The target was an AAA family ATPase from Shewanella.

Target sequence: MLNRFSGNSLFILDEPEASLSPTRQMTFMATINQLIQKNSQFIIATHSPILLSYPNSTIYRVSEDGFNLINYEETDAYQITQAFLKNPNRMFRELFK

Starting minibinder: SLPNVVVIEFAEGDPPSEKTRKAFRELFEILLKPYVEAGYEPIAFVSEKMKEDYIIVIKKVLN

Folding the sequences together gives this model.
């Protein structure tokens, strides 16, 4: 997808991880890095804990109360994924009650 | 200046409420303002055969 674009651009992407495996999301981040080196910039709306982790990104949380800057560890994607992977059975007990 | 990568996480589920969409539009205007002032203009919505509506490319107009 992004291989067809030259640098010096602003890319605005809405959930670009849709239909991408975790491995392809990693490859996608490598492509983002290559385009940044060519004077491109990115605004990405995503729920992916992989894409949200992009190094040195600025992360906004948007809600009914407005928008604010957050750290990666404060994202819902990180908190839920980390909690699930730490103890899936505890999560299943909450989900299936 | 705008950081190289800005990532946006919506707090609510899908679809977001009207208040959340309004908050996003306000943020988006703030993020885009320096690009508009620098002369960036939309050159096309970029579509793949399966994802037509989710890529917008804005390129600085040179010349």
């Amino acid at each position: 997808m992004l291989n067809r674009f030259s640098g010096n651009s602003l890319f605005i992407l809405d959930e670009p991880e849709a239909s991408l495996s975790p491995t392809r999301q990693m490859t996608f981040m490598a492509t983002i890095n290559q385009l940044i080196q060519k004077n491109s910039q990115f605004i990405i709306a995503t729920h992916s804990p992989i894409l949200l982790s992009y190094p040195n990104s600025t992360i906004y949380r948007v809600s009914e109360d407005g928008f604010n800057l957050i750290n990666y560890e404060e994202t819902d994607a990180y908190q839920i994924t980390q909690a699930f992977l730490k103890n899936p059975n505890r999560m299943f007990r909450e989900l299936f009650k | 200046s705008l950081p190289n990568v800005v990532v946006i996480e919506f707090a609510e589920g899908d679809p977001p409420s009207e208040k959340t969409r309004k908050a996003f539009r306000e943020l988006f205007e703030i993020l885009l303002k320096p690009y508009v002032e620098a002369g960036y203009e939309p050159i096309a919505f970029v579509s793949e055969k399966m994802k037509e509506d989710y890529i917008i490319v804005i390129k600085k107009v040179l010349n």

All structures and binding effects described here were predicted by computer, and none was measured in a laboratory.

## Step 1: Val46Ile

The first substitution in the binder, Val46Ile, left predicted affinity about the same. Neither side chain kept a steady contact with the target from this loop position, and the starting design remained the current lead.

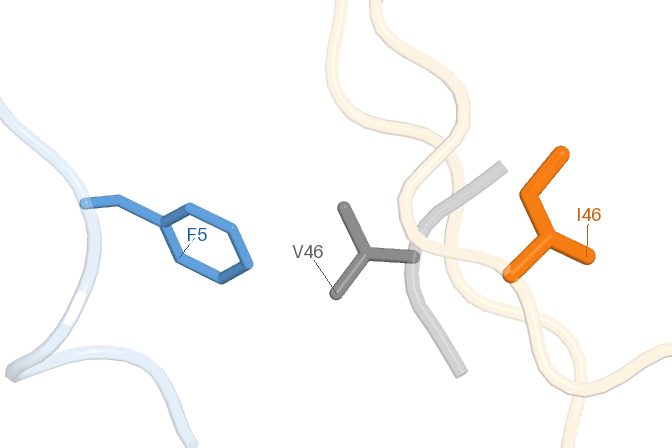
Val46Ile near target Phe5, with the old side chain gray, the new one orange and target residues blue. These views use one predicted model apiece and draw its polar contacts as dashes; a bond that most other predictions lack is treated as absent in the text.

## Step 2: Leu2Ser and Ser17His

With Leu2Ser and Ser17His, both in loops, the design was about as likely to bind, by the model. Position 2 lost its backbone hydrogen bond to target Gln41, and His17 rested against target Glu64 without serine's hydrogen bond. Neither substitution was kept.

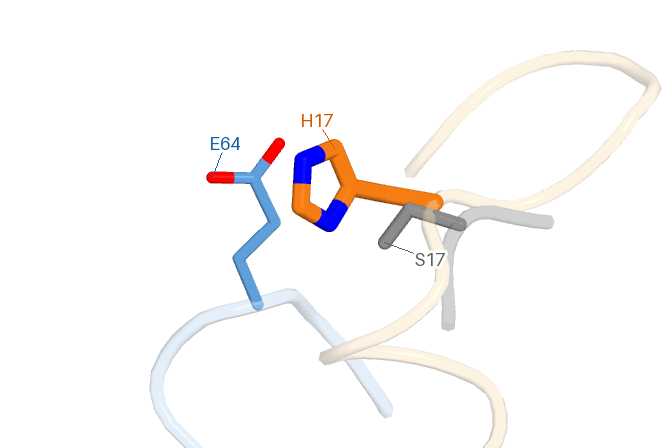
Ser17His beside target Glu64.

## Step 3: Val7Ala and Glu12Asp

Predicted affinity was higher after Val7Ala and Glu12Asp. In the binder's first strand, Ala7 gave up valine's contact with target Leu52 but kept the backbone hydrogen bonds to target Thr58 and Tyr60. In the following loop, Asp12 still sat near the like charge of target Glu64.

Binder Phe10 gained a backbone hydrogen bond to target His47, which may have helped, though neither substitution could be credited alone. This design became the current lead.

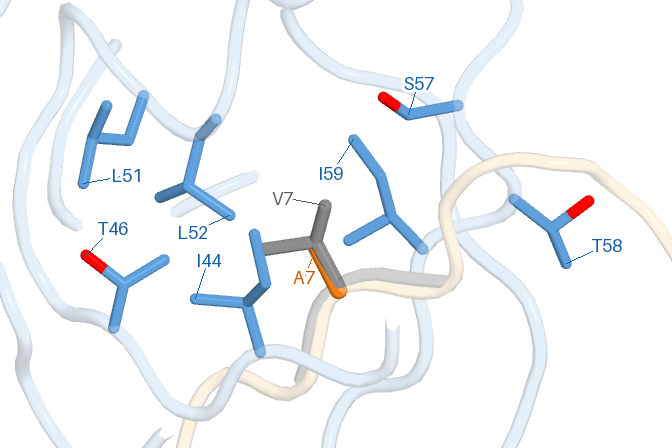
Val7Ala among target Ile44, Leu52, Thr58 and Ile59.

## Step 4: Val5Ile and Phe28Arg

Combining Val5Ile with Phe28Arg lowered predicted affinity, and both were dropped. On the strand, Ile5 added contacts with target Ile32 and Ile36. In the first helix, however, Arg28 lost phenylalanine's packing against target Ile12. Trading a hydrophobic contact for a charge plausibly outweighed the gain.

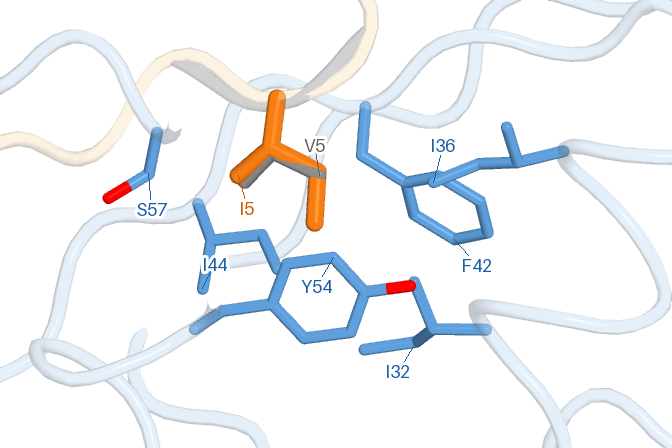
Val5Ile near target Ile32, Ile36, Tyr54 and Ser57.

## Step 5: Glu9Asp and Phe10Leu

The strand substitutions Glu9Asp and Phe10Leu made binding less likely, by the model. Glu9 had touched target Thr75 and Asp76 and hydrogen-bonded to the backbone of Asp76 and Ala77. Aspartate, one carbon shorter, apparently could not reach them. Leu10 still met target Val62 but lost the bond to His47. The pair was set aside.

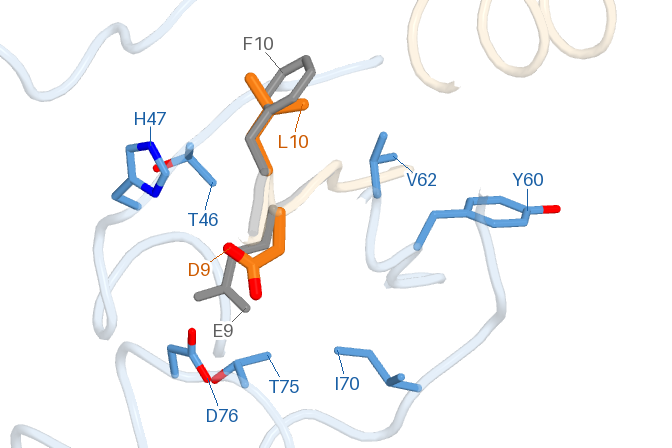
Glu9Asp and Phe10Leu with target His47, Val62, Thr75 and Asp76.

## Step 6: Asn4Asp

Asn4Asp made no real difference to predicted affinity and was not kept. The similarly shaped aspartate preserved this loop residue's contact with target Ile36 and its backbone pairing with target Phe42.

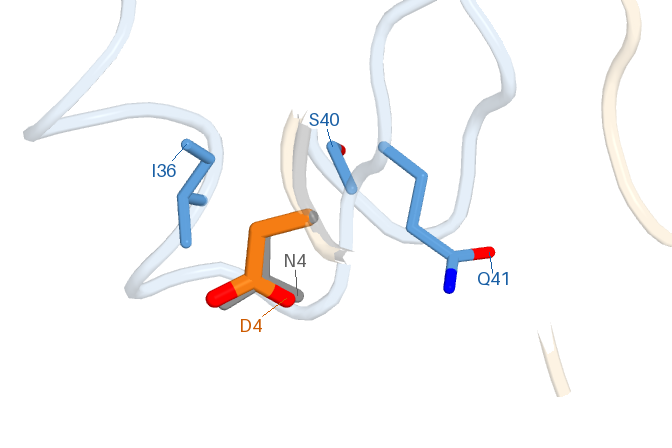
Asn4Asp near target Ile36, Ser40 and Gln41.

## Step 7: Ala7Leu

Predicted affinity held steady with Ala7Leu. Leucine reached from the strand to target Ile44, Leu52, Ser57 and Ile59, while contacts elsewhere disappeared, including binder Lys59's hydrogen bond to target Ser6. Filling this largely hydrophobic space brought no net benefit, so alanine stayed.

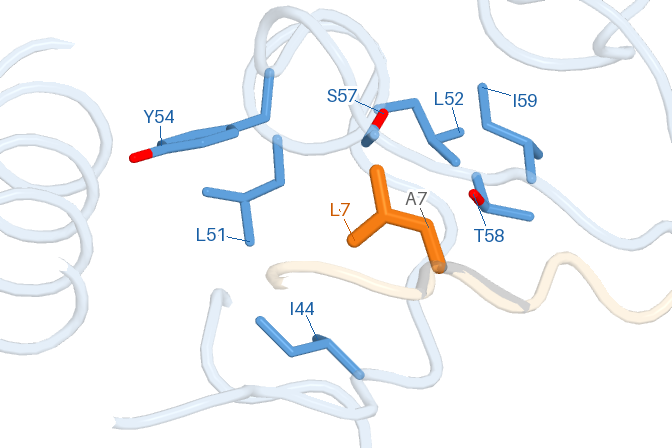
Ala7Leu among target Ile44, Leu52, Ser57 and Ile59.

## Step 8: Ala7Lys and Ile58Val

By the model, a design carrying Ala7Lys and Ile58Val was less likely to bind than the current lead. Lys7 formed hydrogen bonds to target Ser57 and the backbone of Leu52 and Tyr54, but these may not have repaid the cost of placing a charge among hydrophobic residues. In the second helix, Val58 lost contact with target Ile12. Neither substitution went forward.

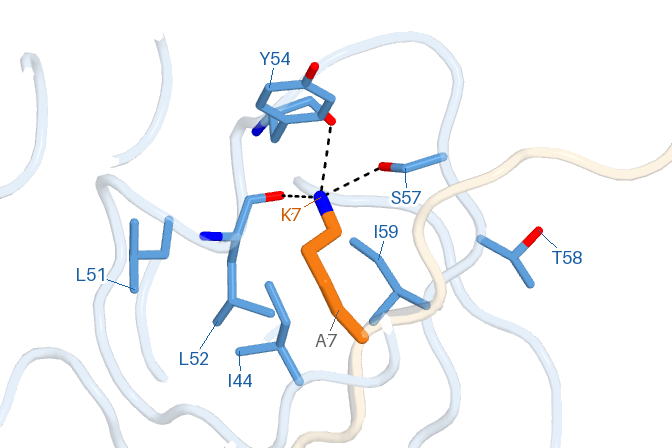
Ala7Lys near target Leu52, Tyr54, Ser57 and Ile59.

## Step 9: Val6Asp and Asp12His

Val6Asp together with Asp12His gave far lower predicted affinity and was discarded. The model could not place this binder reliably, so its contacts were unknown. Val6 had lain against target Ile43 and Tyr60 while its backbone paired with Phe42 and Ile44. Burying a charge there was the likely problem, although the loop histidine could have contributed.

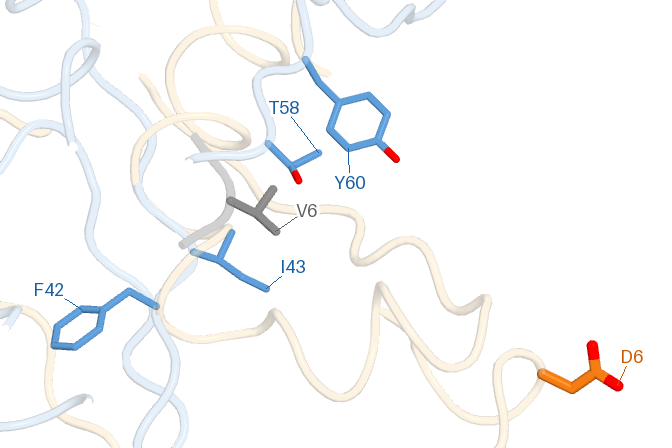
Val6Asp, laid onto the earlier design's pose, near target Phe42, Ile43, Thr58 and Tyr60.

## Step 10: Glu9Lys and Thr20Lys

Predicted affinity fell with Glu9Lys and Thr20Lys. Lys9 replaced a like-charge pairing with a salt bridge to target Asp76, but lost glutamate's hydrogen bonds to the backbone of target Asp76 and Ala77. In the first helix, Lys20 lost threonine's bond to the target Glu64 backbone and its contact with Val62. Those interactions may have mattered more than matching charges, and the current lead stood.

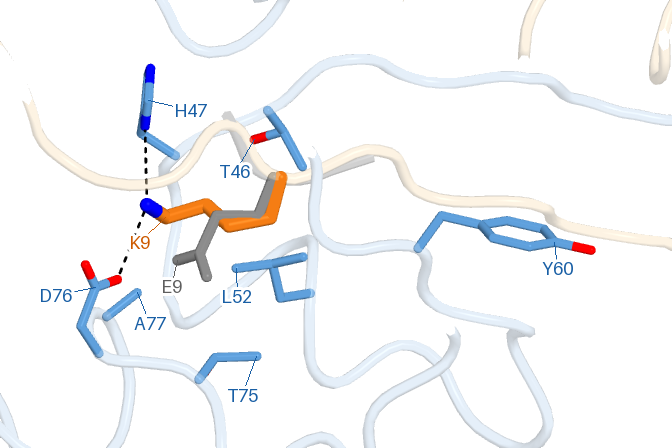
Glu9Lys with target His47, Leu52, Asp76 and Ala77.

## Step 11: Ile55Phe

Ile55Phe, in the second helix, left the design about equally likely to bind, by the model. The ring kept the contact with target Leu13 and added Pro16, but its binder neighbors Tyr54 and Ile56 lost packing against target Asp14 and Ile12, respectively. It was not adopted.

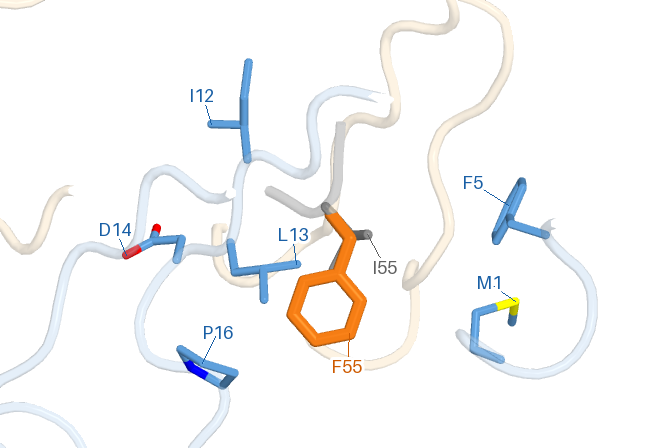
Ile55Phe near target Ile12, Leu13, Asp14 and Pro16.

## Step 12: Ala7Met

With Ala7Met, predicted affinity was essentially unchanged. Methionine touched target Ile44, Leu52 and Ile59, while binder Ile8 lost contact with target Val62. As with leucine, extra bulk was tolerated without reward, and alanine remained.

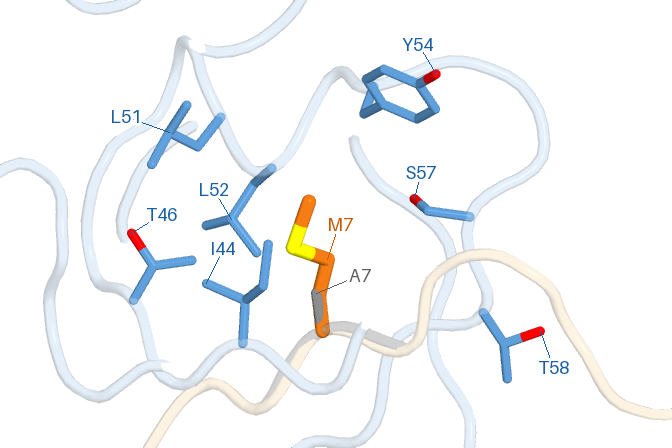
Ala7Met among target Ile44, Leu51 and Leu52.

## Step 13: Ile55Glu

Ile55Glu gave far higher predicted affinity, and this design became the current lead. Isoleucine had touched target Leu13, whereas glutamate made no lasting target contact, so its own contacts did not explain the gain.

The modelled interface, however, had rearranged. In the starting design, binder residues 54, 56 and 58 had paired with the backbone of the target strand spanning Leu10 to Asp14. Now the binder's second strand did so, through Glu41, Ile43 and Phe45. Binder Asn4 also gained hydrogen bonds to target Gln41. A charge at position 55 may have disfavored the old hydrophobic arrangement and encouraged the new one.

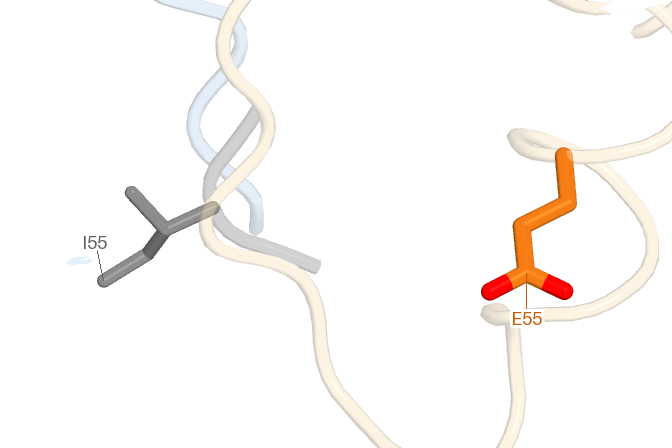
Ile55Glu, with the old binder laid onto the new pose and no target residue close enough to draw.

## Step 14: Ile30Val

Binding was about as likely after Ile30Val, by the model. The shorter side chain in the first helix no longer reached target Phe67, suggesting that this contact was dispensable. The current lead kept isoleucine.

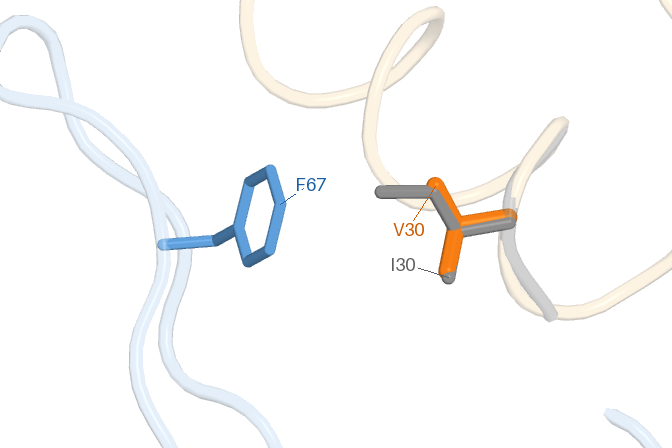
Ile30Val beside target Phe67.

## Step 15: Ile58Val

Tried alone, Ile58Val had little effect on predicted affinity and was not retained. Valine only grazed target Ile12, while binder Ala44 picked up a contact with that residue. This hinted that Lys7 had caused the decline in step 8, although the interface had since changed.

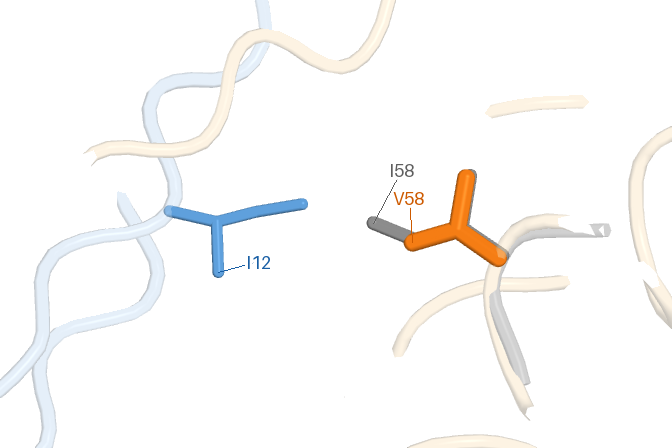
Ile58Val beside target Ile12.

## Step 16: Phe24Thr and Tyr54Lys

Phe24Thr and Tyr54Lys made the design far less likely to bind, by the model, and were rejected. Binder Tyr54 had packed against target Ile12 and Asp14 and hydrogen-bonded to the latter. Lysine scarcely met Asp14, despite its opposite charge. Position 24, in the first helix, only brushed target Val62 before and after, but losing its ring may have loosened the binder's own core. The two effects could not be separated.

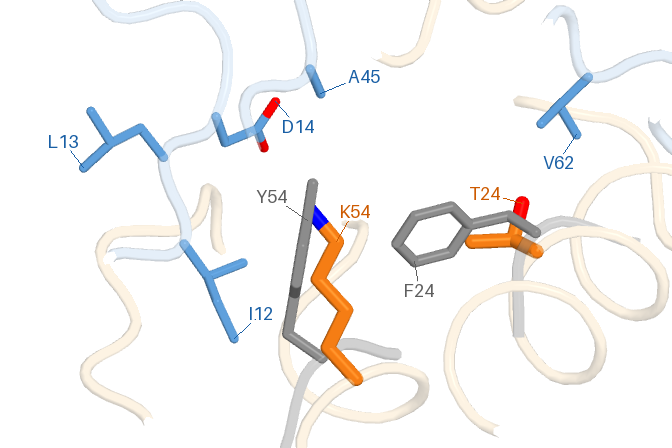
Tyr54Lys and Phe24Thr with target Ile12, Asp14 and Val62.

## What the predictions favored

The best design overall came from step 13. It carried Val7Ala, Glu12Asp and Ile55Glu, with a confidently modelled interface and far higher predicted affinity than the start.

Final minibinder: SLPNVVAIEFADGDPPSEKTRKAFRELFEILLKPYVEAGYEPIAFVSEKMKEDYEIVIKKVLN

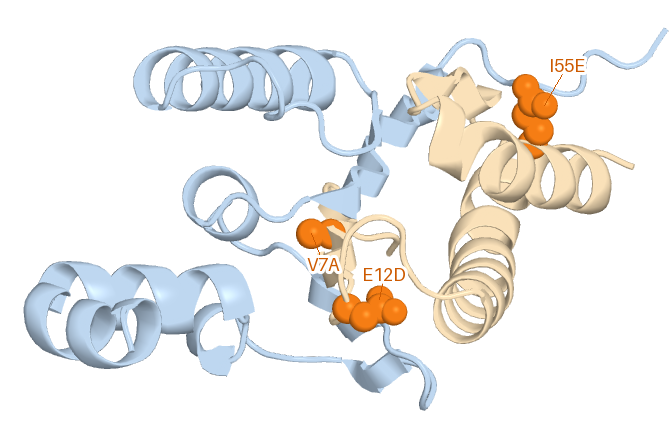
The whole final complex, with the target pale blue, the binder pale orange and side chains that differ from the start as orange spheres.

The predictions favored a binder that paired its backbone with the target's strands: binder residues 4 to 11 along target Phe42 to Thr46 and Thr58 to Val62, and binder residues 41 to 45 along target Asn8 to Asp14.

Among binder side chains, the clearest preference was glutamate over a hydrophobic residue at 55. Evidence from paired substitutions also favored hydrophobic residues at 6 and 28, glutamate's reach at 9, threonine at 20, and aromatic rings at 10, 24 and 54. Position 7 accepted alanine, leucine or methionine. The predictions argued against putting charges at binder positions 6, 7 and 28, and against sacrificing hydrogen bonds and packing to place a lysine beside an acidic target residue.